Scientist: The target is a cysteine hydrolase from Allofrancisella, with this sequence: MVKKVLLSIDFINEIVHPEGKLAAKFIPNLVKNDVIENANLAISKARANDIQVIHVKVGFSANYIECPENSPIFSNAKKFNALELGKWGTKIYDQIDVKANDHIVIKHRISAFYNTDLECVLKANDFKDIIIMGVSTDMAVELTAREAHDRDYNVTVLEDACTTYSEAAHVASINNINRVASVKTVGQWLI

The starting minibinder is: MNIYFYEYIRMAKRALRNPNAAREELQELYDLGDEIKDDVPPASKAVIEEFLEKLRARIEAAQ

This is the structural model for those sequences.
């Protein structure tokens, strides 16, 4: 039996909570596409099938030593005190179904692989099938899917449990992802 | 407030998808959204206001 893992990327308060400092651009499509509900359906399916859940969180230390100064996507995090690890903004949104057996991966860049313990976890447990959902479709999700493909994992992306700042950006990203991964809705995923 | 933003949205969507939703249920959801909208940031307020417009139209049509 091929071992599977579900990656739940960046469902943290800063990104998906109405009060999150980075959430405003995602809120309309999070609502329109029922992304939080679909993410919880995926987690429920994973638990019912003994699939490991891994939550991935982007964040920086209190002194922001990991935060690049000249990054269009990250440099304002320090300025706005966003994405500080240990604070409310980097806690997983409390309506996401988190259990004690879930593993947490902390990242400091777009990819869930870059300089994280993710691949150590994947190799130690012989995970071959990676299922990905999260925010945002065109950045963390797409880059992680492409990097997982290039590391020879079987990749599935749950398109209705992903979003970004616009439907057009989401669709374009899903089309790219589908060149290297299976794309399914949460309803189409699993048995 | 005891209701989360996404939980409210889910409730409003469910009621709007039901063509037979009771006028009282629609009115209760309208009143709740009208109260919540003042406690959330502008992007979330705008989303709630879209649902309030849909609920108002359904309340009027339920007559």
């Amino acid at each position: 039996m091929v071992k599977k893992v579900l990656l739940s990327i960046d469902f943290i308060n800063e990104i998906v909570h109405p009060e999150g400092k980075l959430a405003a651009k995602f809120i309309p499509n999070l609502v329109k596409n029922d992304v939080i509900e679909n993410a919880n359906l995926a987690i429920s399916k994973a638990r019912a099938n003994d699939i490991q859940v891994i939550h991935v969180k982007v964040g920086f230390s209190a002194n922001y030593i990991e935060c690049p100064e000249n990054s269009p996507i990250f440099s304002n995090a320090k300025k706005f005190n966003a994405l500080e690890l240990g604070k409310w903004g980097t806690k997983i949104y409390d309506q996401i179904d988190v259990k004690a057996n879930d593993h947490i991966v902390i990242k400091h860049r777009i990819s869930a692989f870059y300089n994280t313990d993710l691949e150590c976890v994947l190799k130690a447990n012989d995970f071959k099938d990676i299922i990905i959902m999260g925010v945002s479709t065109d950045m963390a999700v797409e880059l992680t899917a492409r990097e997982a493909h290039d590391r020879d994992y079987n990749v599935t992306v749950l398109e209705d449990a992903c979003t970004t700042y616009s439907e057009a950006a989401h669709v374009a990203s899903i089309n790219n992802i589908n060149r290297v991964a299976s794309v399914k809705t949460v309803g189409q995923w699993l048995i | 407030m005891n209701i989360y933003f996404y939980e409210y949205i889910r409730m409003a969507k469910r009621a709007l998808r039901n063509p037979n939703a009771a006028r009282e249920e629609l009115q209760e959801l309208y009143d709740l959204g009208d109260e919540i909208k003042d406690d959330v940031p502008p992007a979330s307020k705008a989303v709630i206001e879209e649902f309030l417009e849909k609920l108002r139209a359904r309340i009027e049509a339920a007559q």

Colleague: Every structure here is computed, and every binding outcome is inferred from those models rather than measured.

Scientist: Is complex formation favoured or disfavoured by the binder swap S44A?

Colleague: Favoured, in the prediction, so this becomes the template, the best design so far. Position 44, in helix 3, only grazes the target's P18 and I27 with either residue. Alanine may suit the helix and these nonpolar neighbours better than serine.

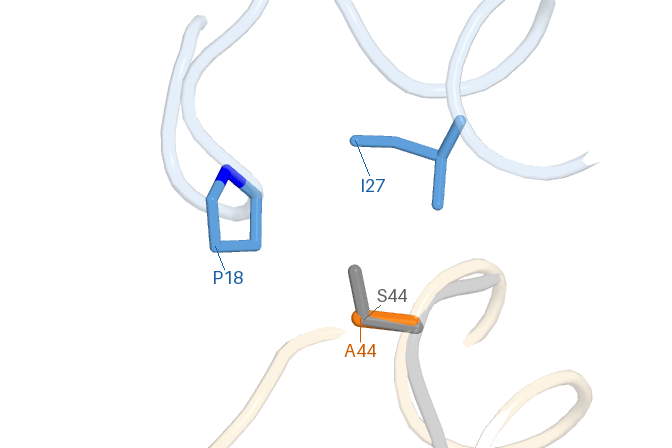
S44A near the target's P18 and I27, with the old side chain gray, the new one orange and target residues blue. Dashes in these pictures mark polar contacts in a single prediction; only those that persist from model to model count as bonds in the text.

Scientist: Is I9M likely to strengthen binding?

Colleague: Yes, likely, and M9 joins the template. Both side chains reach from helix 1 to the target's V31, but the binder's V47 now also meets the target's P28. Flexible, unbranched methionine may let the surfaces settle together.

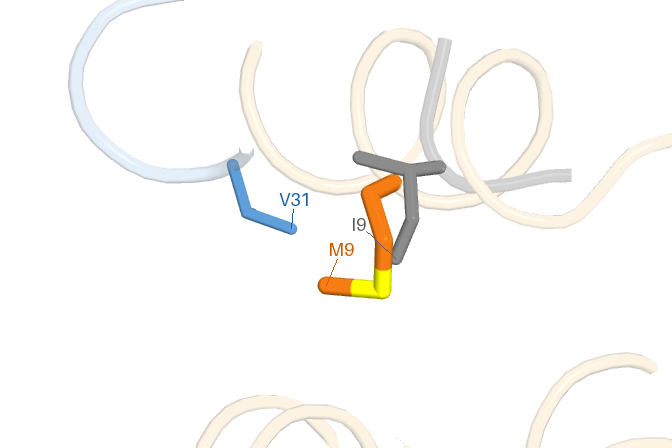
I9M beside the target's V31.

Scientist: Does Y6H leave binding unchanged?

Colleague: No, predicted binding goes down, so the template keeps Y6. In helix 1, histidine preserves tyrosine's hydrogen bond to the target's V16 backbone and its packing against L30, I36 and Y93, but misses V31. The binder's K13 also trades a hydrogen bond to the target's K32 backbone for a salt bridge with E37. The smaller ring's reduced coverage may be the cost.

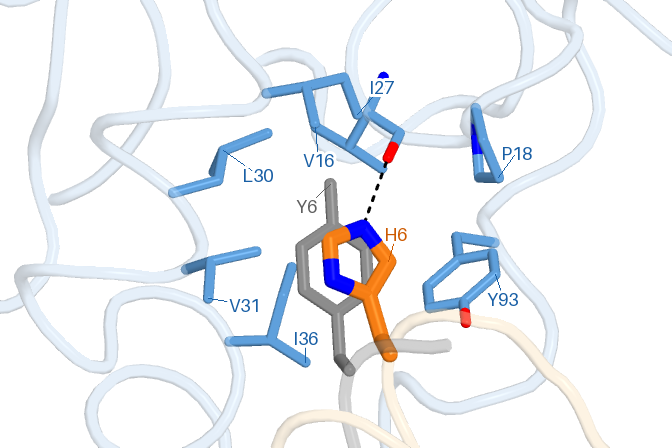
Y6H among the target's V16, P18, I27, L30, V31, I36 and Y93.

Scientist: Does K13L favour or disfavour the complex?

Colleague: It is predicted to disfavour it strongly, and we keep lysine. From helix 1, K13 lies against the target's V31, hydrogen-bonds to the backbone of V31 and K32, and forms a salt bridge with D34. With leucine, the model cannot place the binder reliably, probably because a hydrocarbon replaces none of those polar interactions.

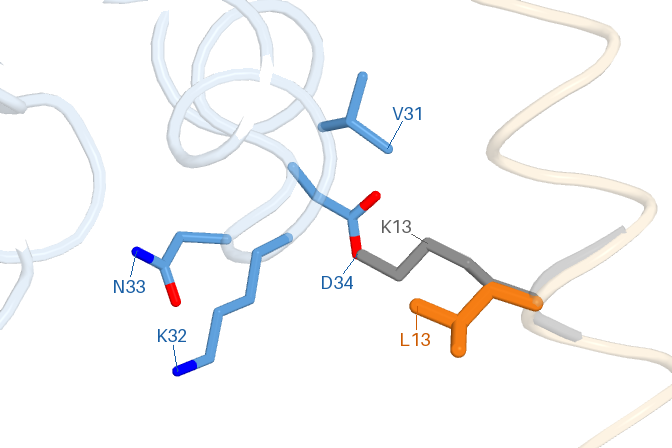
K13L laid onto the earlier design's pose, near the target's V31, K32, N33 and D34.

Scientist: Is Y4D/Y6H/N18D likely to strengthen binding?

Colleague: No, it is probably neutral, and the template stands. The binder's loop residue Y4 rests against the target's D94 and Q95. Aspartate there keeps Q95 and touches and hydrogen-bonds to Y93, though its charge sits near that of D94. H6 again misses V31, loop position 18 has no lasting contact either way, and the binder's R14 gains a salt bridge with the target's E37. Something seems to offset Y6H, but we cannot tell which swap.

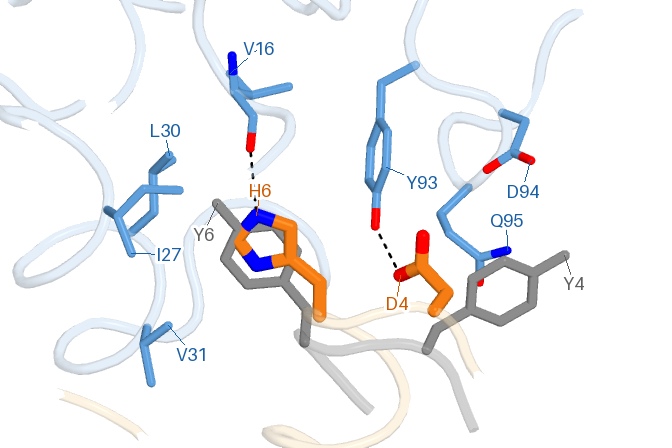
Y6H and Y4D with the target's V16, I27, L30, V31, Y93, D94 and Q95.

Scientist: Is binding the same with A43P?

Colleague: No, it falls in the prediction, so A43 stays. Both residues touch the target's A24 from helix 3, so the contacts offer no explanation. Proline's rigid backbone may fit less well here.

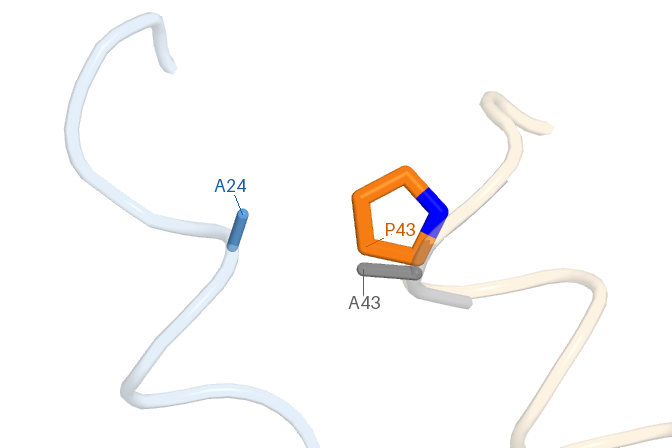
A43P beside the target's A24.

Scientist: Is complex formation helped or hindered by V47S?

Colleague: Greatly hindered, the model predicts, and valine remains. V47, in helix 3, packs against the target's P28 and V31, whereas serine only brushes I27 and P28. The binder's F51 loses V31 too. A small polar residue seems unable to hold this hydrophobic cluster together.

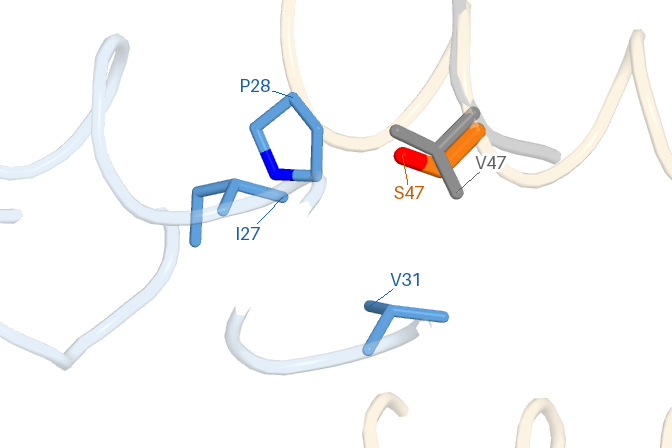
V47S near the target's I27, P28 and V31.

Scientist: Would Y4D/Y6H/E35R be expected to strengthen binding?

Colleague: Yes, it likely does, and all three swaps enter the template. D4 leaves tyrosine's contacts to touch and hydrogen-bond to the target's Y93, still close to D94. H6 keeps its V16 backbone bond without reaching V31, and the binder's K13 again trades the target's K32 backbone for E37. Position 35, in helix 2, has no persistent contact before or after.

Scientist: So why does this differ from Y4D/Y6H/N18D?

Colleague: The variants differ only at binder positions 18 and 35, so direct contacts don't explain it. Making the binder less negative might suit the target's acidic residues, but that is conjecture.

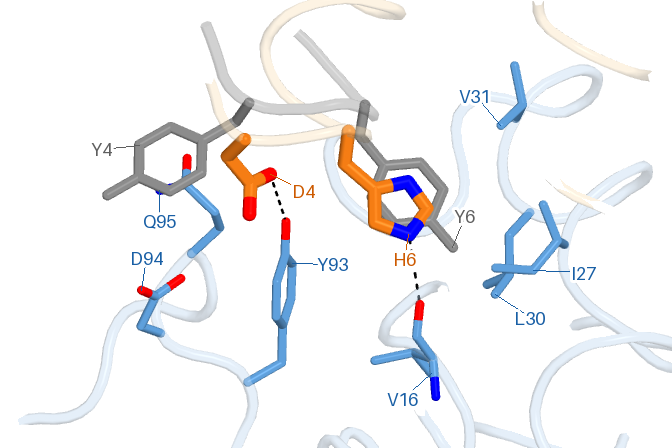
Y6H and Y4D among the target's V16, I27, L30, V31, Y93, D94 and Q95.

Scientist: Does F5Y leave binding as it is?

Colleague: No, computed binding drops sharply, so we retain F5. Either ring packs from helix 1 against the target's P18, I27 and V31, while the binder's K13 shifts from E37 back to the K32 backbone. The added hydroxyl may be costly to bury in so nonpolar a spot.

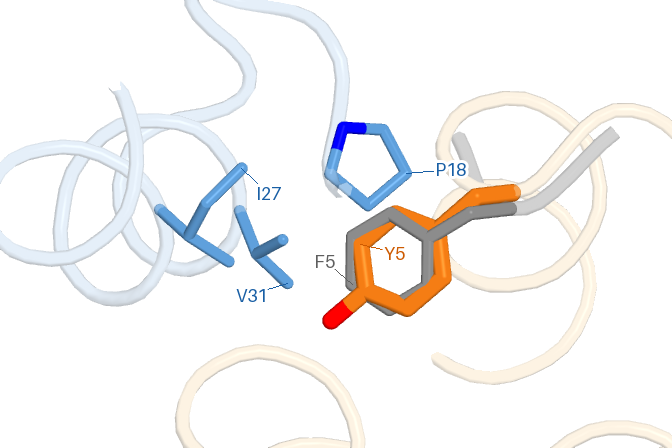
F5Y against the target's P18, I27 and V31.

Scientist: Is the complex favoured or disfavoured by D39K?

Colleague: Neither; predicted formation is about the same, and the template keeps D39. This loop position only skims the target's E19 with either charge, probably too loosely for the reversal to matter.

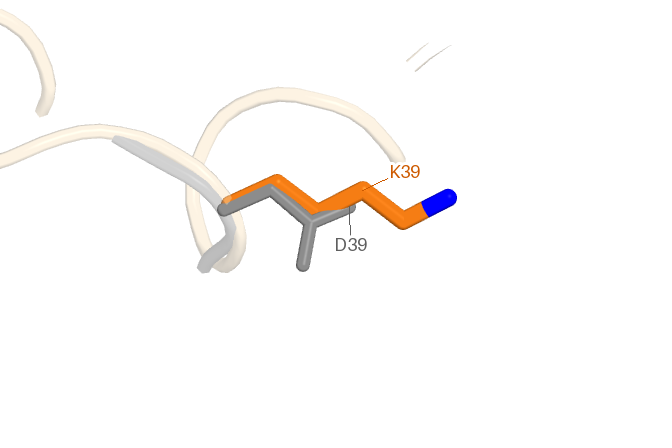
D39K, with no target residue close enough to be drawn.

Scientist: Is K13I/R17Q/A43G likely to tighten binding?

Colleague: No, it probably weakens it greatly, and none is kept. In the template, K13 pairs with the target's D34 and E37, R17 in the same helix pairs with D34, and A43 touches A24. The variant has no dependable pose. Losing those positive charges is a plausible cause, echoing K13L, but glycine could also loosen helix 3.

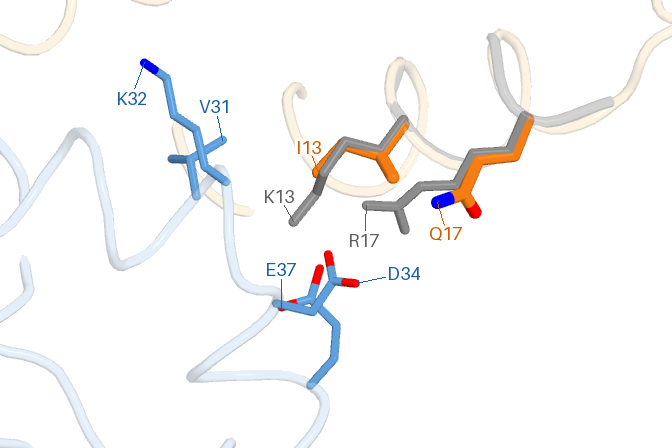
K13I and R17Q laid onto the earlier design's pose, near the target's V31, K32, D34 and E37.

Scientist: Does D4Y/H6I/R17Y leave binding unchanged?

Colleague: No, modelled binding goes far down, and the template holds. The binder shifts position. Y4 and Y17 find no stable partners, giving up the target's Y93 and D34. I6 lacks histidine's bond to the V16 backbone and moves to P18 and I27. The binder's F5 slides from P18 to P28, and its K13 and R10 stop packing against V31 and E37 respectively. The lost polar links may have kept the surfaces aligned, though no swap can be singled out.

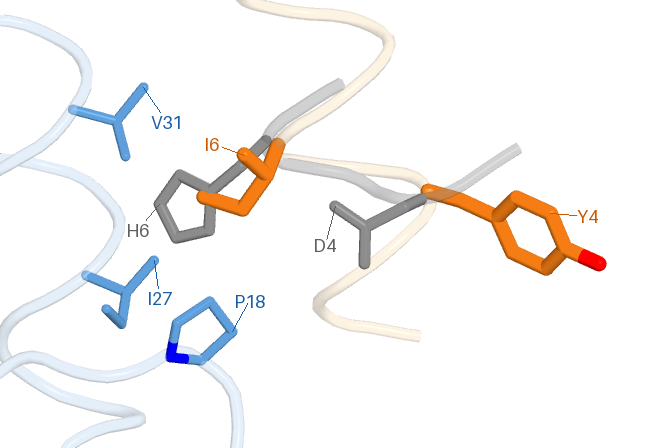
H6I and D4Y, with the old binder laid onto the new pose, near the target's P18, I27 and V31.

Scientist: Is formation favoured or disfavoured by H6F/K13W/A44I?

Colleague: Heavily disfavoured in the prediction, so the template is unchanged. No trustworthy pose emerges. Phenylalanine cannot make H6's hydrogen bond to the target's V16, tryptophan cannot form K13's salt bridges, and isoleucine adds bulk beside P18 and I27. Any could contribute, although replacing K13 alone has already had a similar effect.

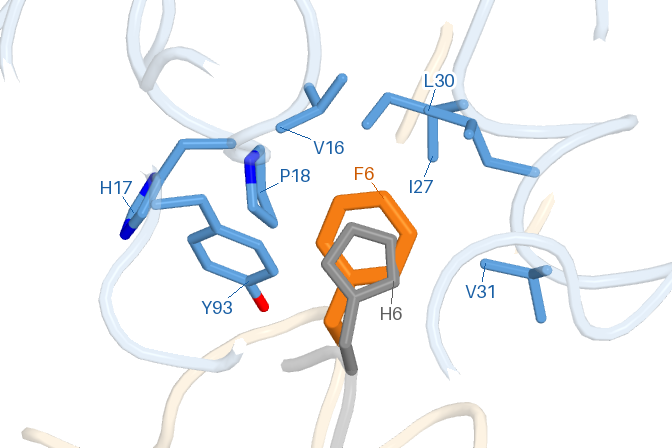
H6F among the target's V16, H17, P18, I27, L30, V31 and Y93.

Scientist: Is E50W likely to strengthen binding?

Colleague: No, it probably weakens it, and E50 stays. This helix 3 glutamate forms a salt bridge with the target's K32, while tryptophan makes no sustained contact. It appears to surrender a charge pair for nothing.

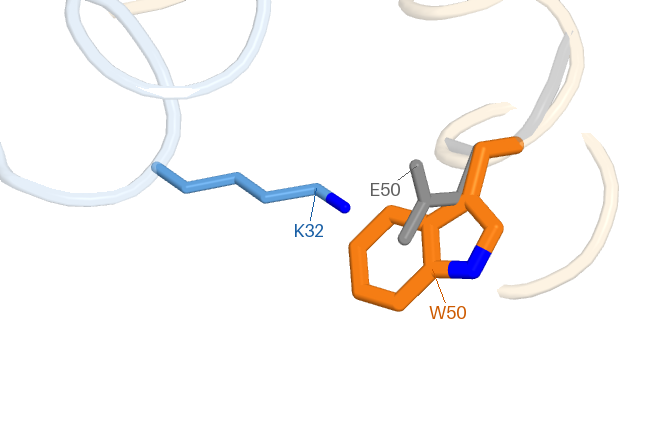
E50W near the target's K32.

Scientist: Is binding unaffected by D4S/H6Y/A43E?

Colleague: No, it is predicted to fall steeply, so these swaps are dropped. S4 touches the target's Q95 instead of bonding to Y93, Y6 regains V31, and E43 meets P28 as well as A24. The binder's K13 recovers the K32 backbone but loses E37 and its packing on V31, and R17 loses D34. The missing salt bridges, or glutamate's charge on a nonpolar surface, may outweigh the added packing; the swaps aren't separated.

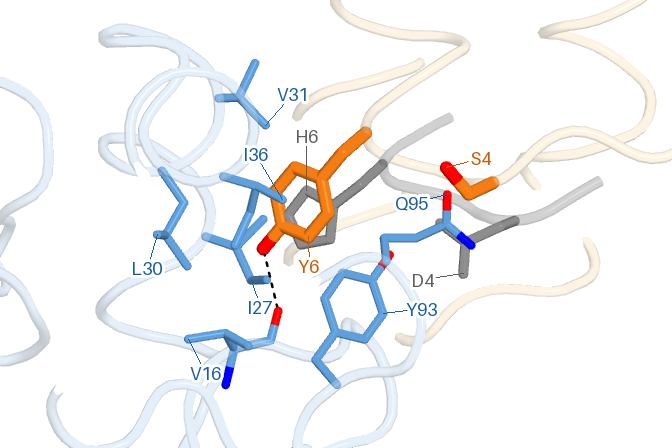
H6Y and D4S with the target's V16, I27, L30, V31, I36, Y93 and Q95.

Scientist: Which design comes out best overall?

Colleague: The template carrying Y4D/Y6H/I9M/E35R/S44A, which has a confidently modelled interface and is predicted to bind far better than the start: MNIDFHEYMRMAKRALRNPNAAREELQELYDLGDRIKDDVPPAAKAVIEEFLEKLRARIEAAQ

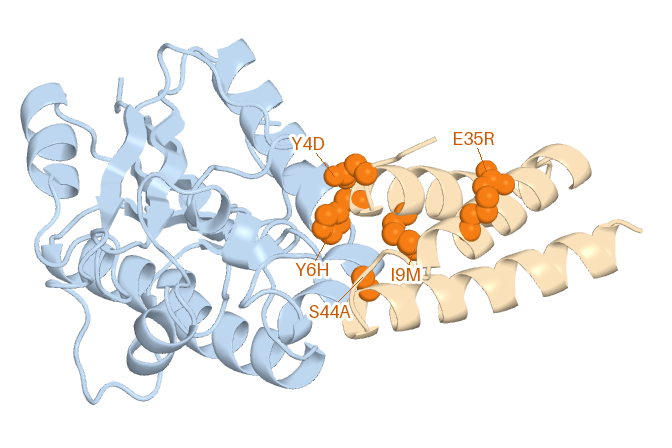
The final complex, with the target pale blue, the binder pale orange and side chains that differ from the start as orange spheres.

Scientist: What does this target want from a binder?

Colleague: The predictions favour nonpolar packing around the target's V31 and nearby P18, I27 and P28, supplied by the binder's F5, M9, V47 and F51, with alanine at 43 and 44. Beside that patch, they favour complementary charges: the binder's K13 above all, facing D34 and E37, along with R17 facing D34 and E50 facing K32.

Binder position 6 seems to need a ring that can hydrogen-bond to the target's V16 backbone. Tyrosine wins as a single choice, and histidine comes out ahead only alongside D4, which bonds to the target's Y93, and R35.

The predictions argue against adding a hydroxyl at binder position 5 or putting serine at 47, proline at 43, or hydrophobic residues in place of the charges at 13 and 50.